Biochemist: This site on the DUF4926 domain-containing protein from Gammaproteobacteria sets greasy strand residues right beside acidic ones. How does a nanobody cover the former without stranding the charges?

Target: MCLGCFKSLREYDVVKVITEVKEQPKIEIGDIGTILLIFNNGEAFEVENILNNGDTKWQSTLTRKQIKWVKASE

Starting nanobody: QVQLQESGGGLVQAGGSLRLSCAASGSISDAYRVGWYRQAPGKEREQVAGIFKNGRTYYADSVKGRFTISRDNDTVYLQMNSLKPEDTAVYYCAARYISRGEYYERYDYWGQGTQVTVSS

Folding the sequences together gives this model.
């Protein structure tokens, strides 16, 4: 069993959006984001997606159900 | 407000090295992320490297193994080794902040840029 697969998400972990985010059309399923802040007892995450040119595509508060862990901060 | 100033650019022969610095007039240590970007004439600005407050780094594929980002107090550095003519560009640093206030507002500051020219 992979213990790392069950770890809590940490600040600056890379995540992927896996659900539609209602009323936020800039957020697309498959978008890669970085966790900036964690709150609500680890159930809510402030996430940003930054484009290659450095512009912010979006920033939003997402729940654990809306995201999938991609990799640790390193 | 924070003002960023890049330094360390210049003219260098291919295969050479340069070290860029990004210094802040305010606290850069509170930035959750500091990044280096570059823009060559006629091209869109692109990510080069970055460092998070926790020390995590990231690099564009085109510079991996040649460039190293690091931080020392209120200065962020970009060590550029094995430079190639295609690394010629204006290099910018950007510092990114987020407030923990009512709305988790983000704000960014960008430097004015420093020219790097790599000759053959």
């Amino acid at each position: 069993m992979c213990l790392g697969c069950f770890k809590s998400l940490r600040e600056y972990d890379v995540v992927k959006v896996i659900t539609e985010v209602k009323e936020q059309p800039k957020i697309e399923i498959g978008d890669i984001g970085t966790i900036l802040l964690i709150f609500n007892n680890g159930e809510a995450f402030e996430v940003e997606n930054i484009l290659n040119n450095g512009d912010t595509k979006w920033q939003s508060t997402l729940t654990r159900k809306q995201i999938k862990w991609v990799k640790a901060s390193e | 407000q924070v003002q960023l100033q890049e330094s360390g650019g210049g003219l260098v022969q291919a295969g050479g090295s340069l070290r860029l610095s990004c210094a802040a007039s305010g606290s850069i240590s509170d930035a959750y992320r500091v990044g280096w970007y570059r823009q060559a004439p006629g091209k869109e600005r692109e990510q080069v490297a970055g460092i998070f407050k926790n020390g995590r780094t990231y690099y564009a594929d085109s510079v991996k193994g040649r460039f190293t980002i690091s931080r020392d107090n209120d200065t962020v550095y970009l060590q550029m080794n094995s430079l190639k003519p295609e690394d010629t560009a204006v290099y910018y640093c950007a510092a990114r902040y987020i407030s923990r206030g009512e709305y988790y507002e983000r704000y960014d500051y960008w430097g004015q840029g420093t020219q790097v020219t790599v000759s053959s």

Structural biologist: Initially, its CDR loops cover the strands while its framework meets a target loop. Every structure and binding outcome here is computed, with no measurement behind it. Numbering is sequential along each chain, not an antibody scheme. Mutations are always in the binder, made on the best design so far, the template.

Biochemist: What does Tyr32→His + Phe52→Trp + Ile98→Tyr do to the interaction?

Structural biologist: It loosens it greatly in the prediction, leaving no reliable pose. In the template, CDR1's Tyr32 hydrogen-bonds to target Glu48, CDR2's Phe52 rests on target Tyr12 and Thr34, and CDR3's Ile98 covers target Leu36 and Leu37. Larger rings may crowd these surfaces, but no mutation is isolated.

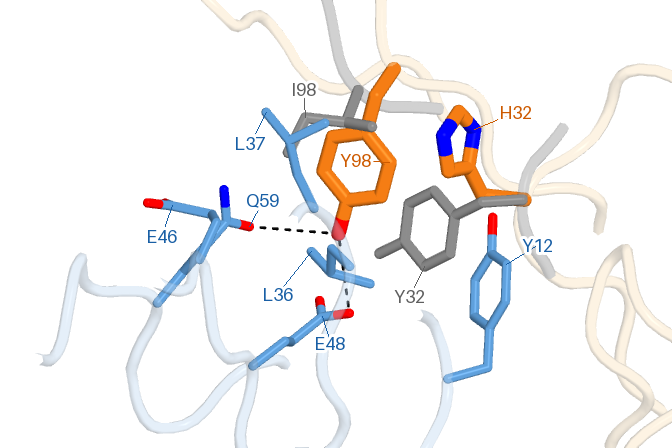
Ile98→Tyr and Tyr32→His near target Tyr12, Leu36 and Glu48, with old side chains gray, new ones orange and target residues blue. In every panel, a dashed line is a polar contact in that particular model; a bond that most other predictions lack is treated as absent in the text.

Biochemist: Is Tyr32→Asn + Thr57→Ser + Ile98→Met a tighter or looser binder?

Structural biologist: Tighter, as predicted, so it becomes the template. Asn32 hydrogen-bonds to target Tyr12 instead of Glu48, Met98 keeps target Leu36, and CDR2's Ser57 makes no lasting contact. Binder Arg33 gains a hydrogen bond to target Thr34, while binder Arg106 loses its salt bridge to target Glu48. Smaller or more flexible side chains may let the loops settle, though the credit cannot be divided.

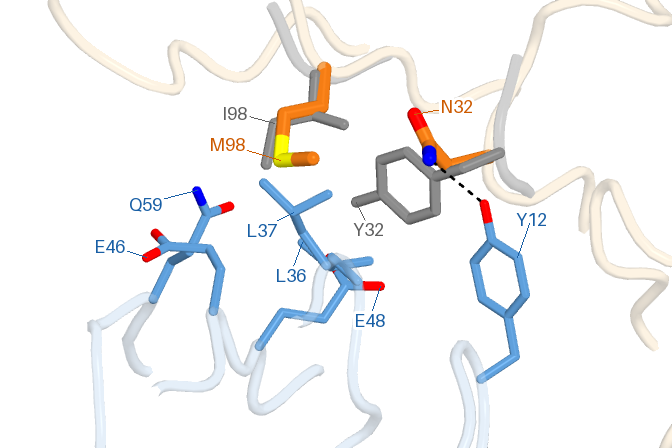
Ile98→Met and Tyr32→Asn near target Tyr12, Leu36 and Glu48.

Biochemist: How does Phe52→Leu + Arg96→Pro + Tyr104→Ile alter the interaction?

Structural biologist: The modelled interaction is greatly diminished, with no trustworthy pose. In CDR3, the template's Arg96 pairs with target Glu48, and Tyr104 lies against target Leu37 and Glu46. Two aromatic rings and a charge disappear together, and proline may also distort the loop.

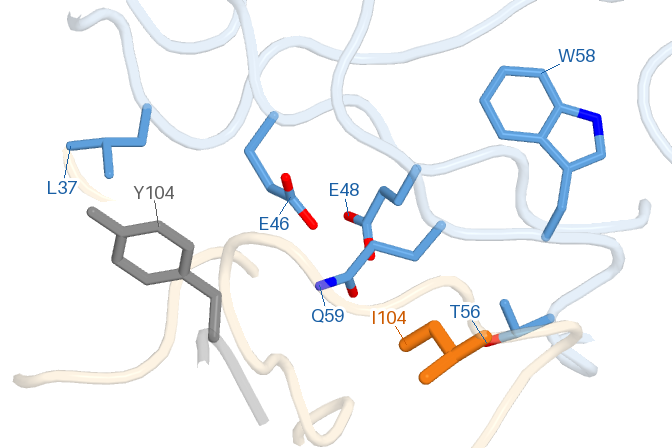
Tyr104→Ile overlaid on the template's pose, near target Leu37, Glu46 and Gln59.

Biochemist: What happens to binding with Arg33→Ile + Arg56→His?

Structural biologist: Predicted binding deteriorates sharply, and the nanobody docks differently. CDR1's Arg33 gives up target Thr34 and Glu48, its replacement touching Leu37 instead. CDR2's Arg56 leaves target Ser73 and Glu74, and the histidine hydrogen-bonds to Glu46. Removing positive charge plausibly unmoors the binder from this acidic surface.

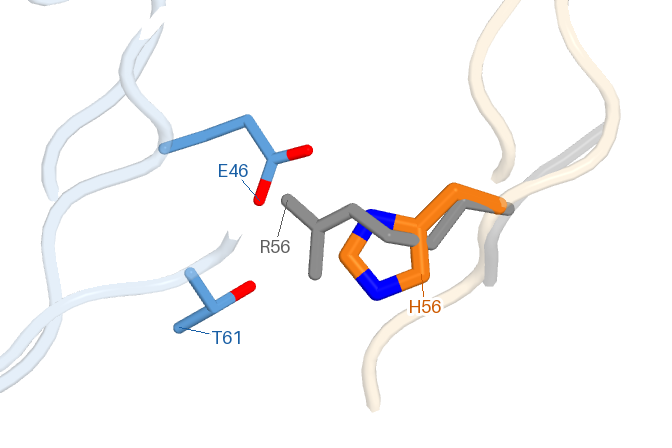
Arg56→His near target Glu46 and Thr61, with the template superimposed.

Biochemist: How does Asn32→Tyr + Arg33→Tyr + Glu105→Val stack up against the template?

Structural biologist: Far behind in predicted binding, with no dependable pose. CDR3's Glu105 has no stable contact to lose, so suspicion falls on CDR1, where tyrosine cannot reproduce Arg33's salt bridge to target Glu48.

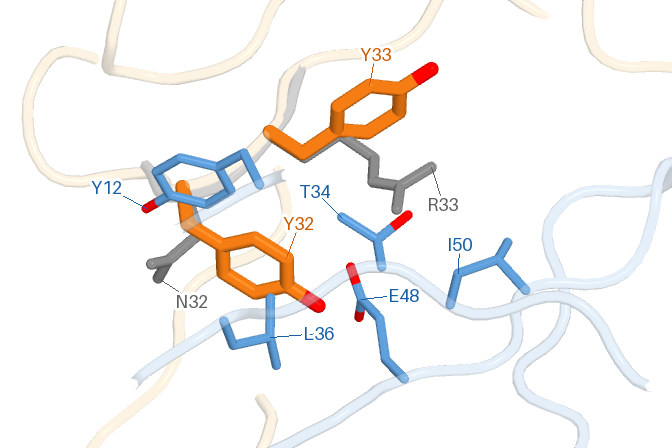
Asn32→Tyr and Arg33→Tyr overlaid on the template's pose, near target Tyr12, Thr34 and Glu48.

Biochemist: What does Asn32→Gly + Arg96→Gly do to the interaction?

Structural biologist: It is predicted to loosen it severely, and no convincing pose emerges. Glycine offers nothing to replace Asn32's hydrogen bond to target Tyr12 or Arg96's contacts with target Glu48, Ile50 and Thr56. Both loops may also become floppier.

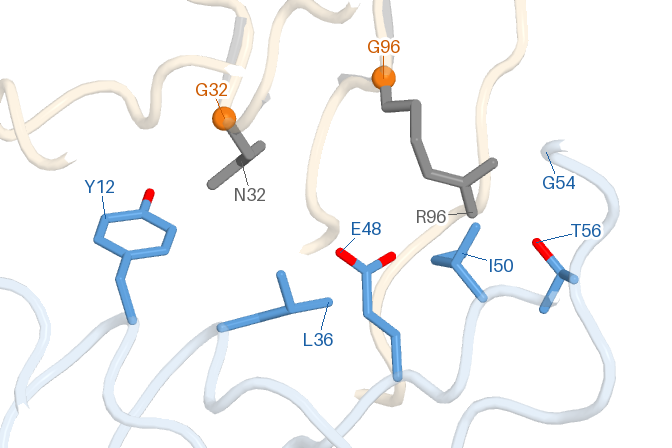
Arg96→Gly and Asn32→Gly overlaid on the template's pose, near target Tyr12, Glu48 and Ile50.

Biochemist: Is Arg33→Tyr alone tighter or looser?

Structural biologist: Much looser by prediction; this mutation suffices to leave the pose unresolved. Arginine can both hydrogen-bond to target Thr34 and pair with Glu48. A rigid, neutral phenol presumably cannot serve both.

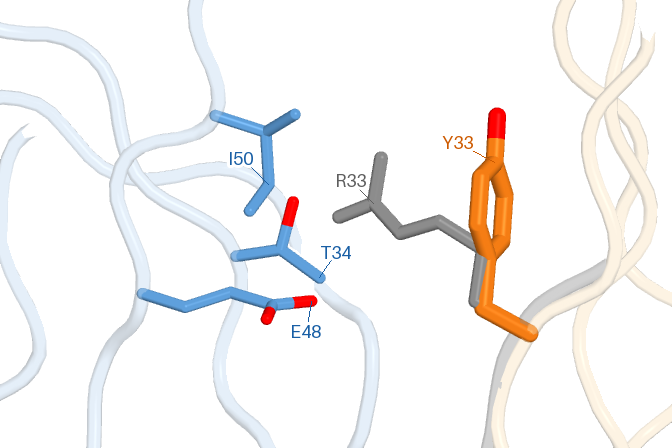
Arg33→Tyr overlaid on the template's pose, near target Thr34, Glu48 and Ile50.

Biochemist: How does Tyr104→Leu + Arg106→Thr alter the interaction?

Structural biologist: The computed interaction is strongly diminished. Leu104 keeps target Glu46 but loses Leu37 and the backbone hydrogen bond to Gln59. Further along CDR3, Thr106 only grazes target Gln59, whereas arginine hydrogen-bonds to target Thr56. Binder Arg96 also slips off target Ile50. Shorter side chains may lack the reach, though either mutation could be responsible.

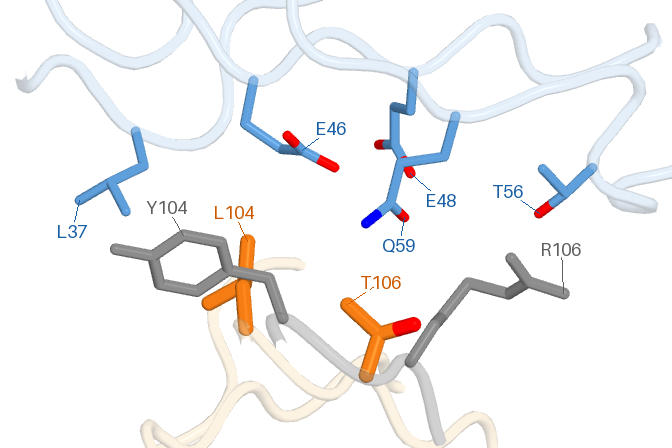
Tyr104→Leu and Arg106→Thr near target Leu37, Glu46, Thr56 and Gln59.

Biochemist: What happens to binding with Tyr59→Lys + Tyr104→Phe?

Structural biologist: Predicted binding improves, and both mutations enter the template. Phe104 keeps target Leu37 and Glu46 and adds Phe39, although the backbone hydrogen bond to target Gln59 goes. Binder position 59, in CDR2, makes no persistent contact before or after. The less polar ring may suit that greasy patch, or lysine may help through long-range attraction.

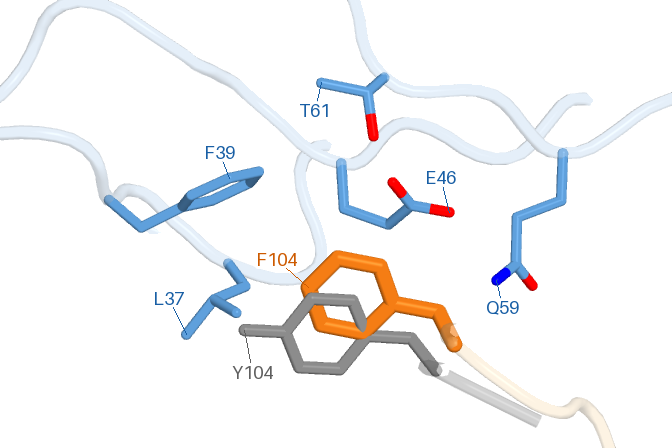
Tyr104→Phe near target Leu37, Phe39 and Glu46.

Biochemist: How does Arg96→Tyr stack up against the template?

Structural biologist: Ahead in predicted binding, so it is carried forward. In this template Arg96 no longer pairs with target Glu48; it lies on target Ile50 and hydrogen-bonds to the Gly54 backbone, and tyrosine does both too. Binder Arg106 regains target Glu48 and hydrogen-bonds to Gln59, and binder Asp108 bonds to target Thr56, while binder Arg56 loses a bond to target Ser73. The ring may organize CDR3 so that its neighbors engage better.

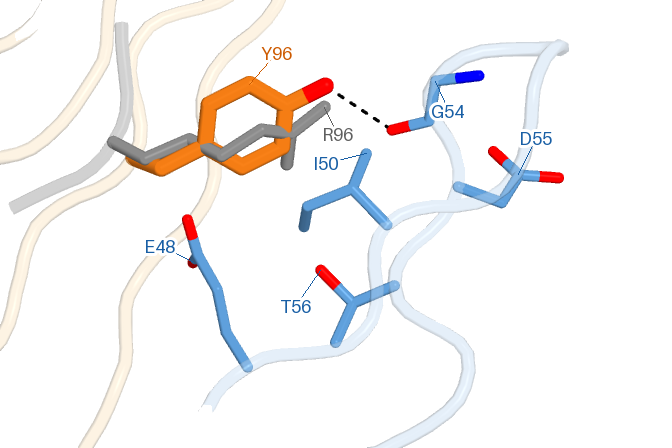
Arg96→Tyr near target Glu48, Ile50 and Gly54.

Biochemist: What does Tyr96→Lys + Phe104→Gly do to the interaction?

Structural biologist: It loosens it, according to the prediction. Lys96 preserves the contacts with target Ile50 and Gly54. Gly104 abandons target Leu37, Phe39 and Glu46, though binder Met98 picks up Glu46. Lost packing or added flexibility could explain it, and either position might contribute.

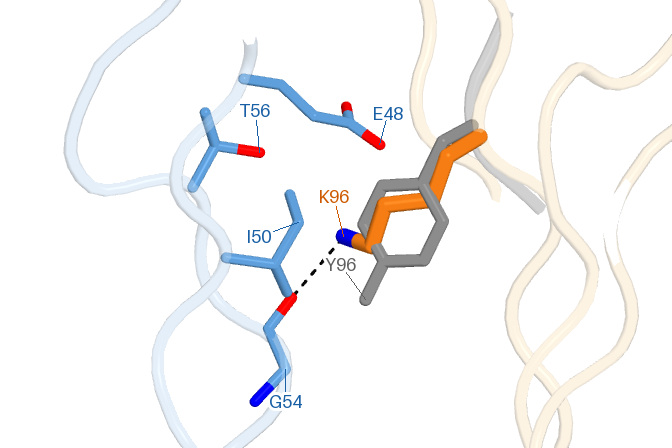
Tyr96→Lys near target Glu48, Ile50 and Gly54.

Biochemist: Is Asn32→Thr + Arg33→Tyr tighter or looser?

Structural biologist: Far looser as modelled, and in another pose. Thr32 still touches target Leu36 but loses the hydrogen bond to Tyr12. Tyr33 lands on target Leu37, away from Thr34, Glu48 and Ile50, which fits arginine fixing the binder's position.

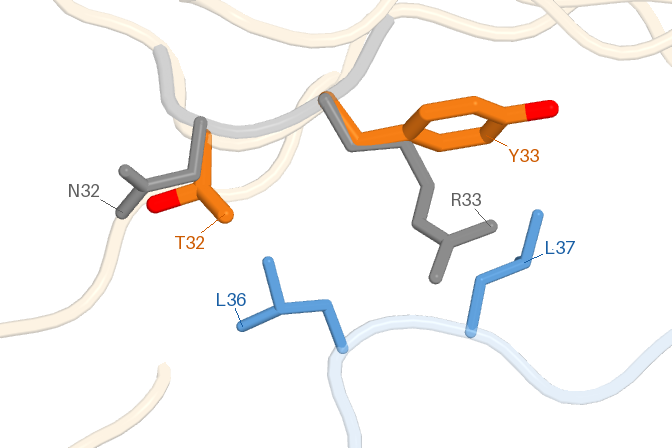
Arg33→Tyr and Asn32→Thr near target Leu36 and Leu37, with the template superimposed.

Biochemist: How does Arg33→Tyr + Ser57→Thr alter the interaction?

Structural biologist: The predicted interaction is drastically diminished, without a credible pose. The template's Ser57 now makes a backbone-to-backbone hydrogen bond with target Glu74, which threonine could in principle keep. Losing Arg33's salt bridge is probably explanation enough.

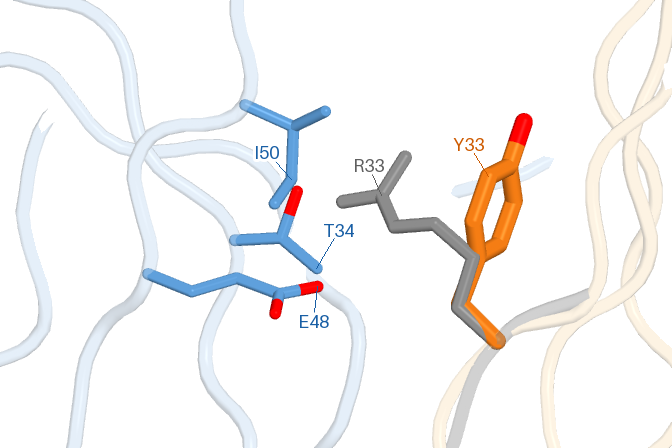
Arg33→Tyr overlaid on the template's pose, near target Thr34, Glu48 and Ile50.

Biochemist: What happens to binding with Asn32→Glu + Phe52→Gln + Ser57→Gly?

Structural biologist: It is expected to deteriorate steeply, and the placement becomes uncertain. Glutamate swaps the partner of target Tyr12 for a negative charge near an acidic surface, glutamine removes the ring covering target Tyr12, Thr34 and Ser73, and glycine may slacken CDR2. Any of these could contribute.

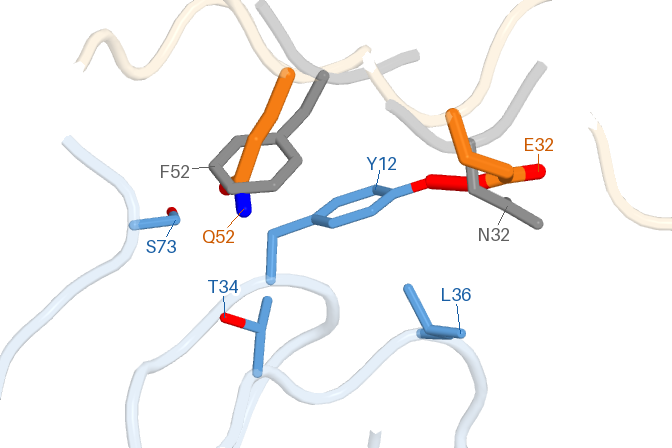
Phe52→Gln and Asn32→Glu near target Tyr12, Thr34, Leu36 and Ser73.

Biochemist: How does Asn32→Tyr + Arg33→Asn + Phe104→Tyr stack up?

Structural biologist: Far behind on predicted binding, with no settled pose. Both tyrosines appear in the starting nanobody, which does dock, so Asn33 is the likeliest cause. It is short and uncharged, a poor substitute opposite target Glu48.

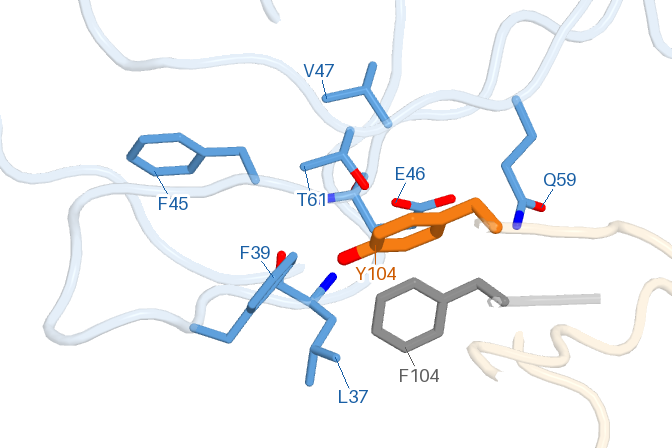
Phe104→Tyr overlaid on the template's pose, near target Leu37, Phe39 and Glu46.

Biochemist: What does Phe52→Gln alone do to the interaction?

Structural biologist: It loosens it greatly in the model, which finds no reliable arrangement. A flexible polar amide presumably cannot replace the flat face that phenylalanine presents to target Tyr12, Thr34 and Ser73.

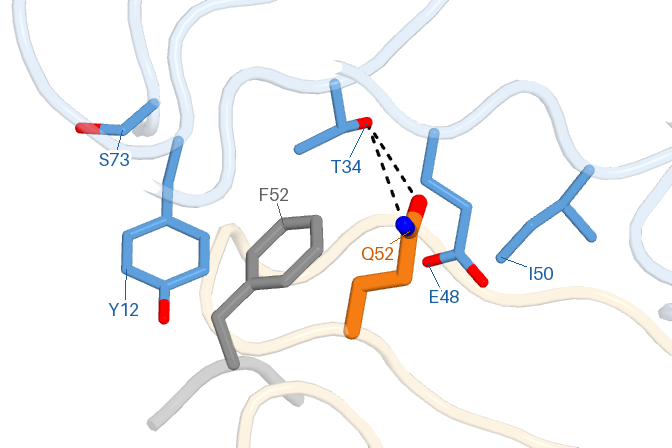
Phe52→Gln near target Tyr12, Thr34 and Ser73.

Biochemist: Is Phe104→Ser tighter or looser?

Structural biologist: Neither; predicted affinity roughly matches the template, which stays. Serine loses the ring's contacts, but binder Met98 takes up target Leu37 and Glu46, and binder Ser99 makes a backbone hydrogen bond to target Gln59. CDR3 apparently compensates, so the ring is dispensable here.

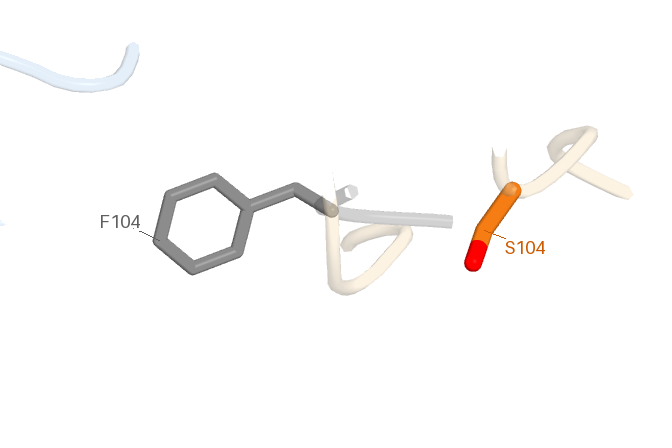
Close-up of Phe104→Ser with the template superimposed.

Biochemist: Which design comes out best overall?

Structural biologist: The one carrying Tyr32→Asn + Thr57→Ser + Tyr59→Lys + Arg96→Tyr + Ile98→Met + Tyr104→Phe. Its modelled interface is confident, and its predicted binding is far better than the start's.

Final nanobody: QVQLQESGGGLVQAGGSLRLSCAASGSISDANRVGWYRQAPGKEREQVAGIFKNGRSYKADSVKGRFTISRDNDTVYLQMNSLKPEDTAVYYCAAYYMSRGEYFERYDYWGQGTQVTVSS

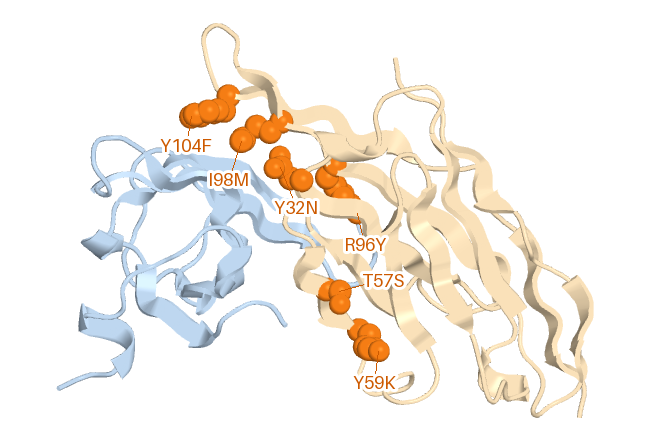
The final complex, with the target pale blue, the binder pale orange and side chains that differ from the start as orange spheres.

Biochemist: So what does this target want from a binder?

Structural biologist: The predictions favor two anchors: Arg33, pairing with target Glu48 and hydrogen-bonding to Thr34, and Phe52, lying on target Tyr12. They also favor Tyr96 over arginine against target Ile50, with binder Arg106 reaching target Glu48, Thr56 and Gln59. Asn32, bonded to target Tyr12, and Met98, on target Leu36, fit well, though neither is tested alone. Binder position 104 accepts phenylalanine or serine.

The framework's Tyr37, Arg45, Gln47 and Trp110 hold the target loop from Asn52 to Asp55, and its Lys64 pairs with target Glu74, but none is varied. The predictions argue against neutral residues at binder position 33 and against replacing Phe52, especially with a polar side chain. With less certainty, they also discourage glycine or proline at binder position 96 and shortening Arg106.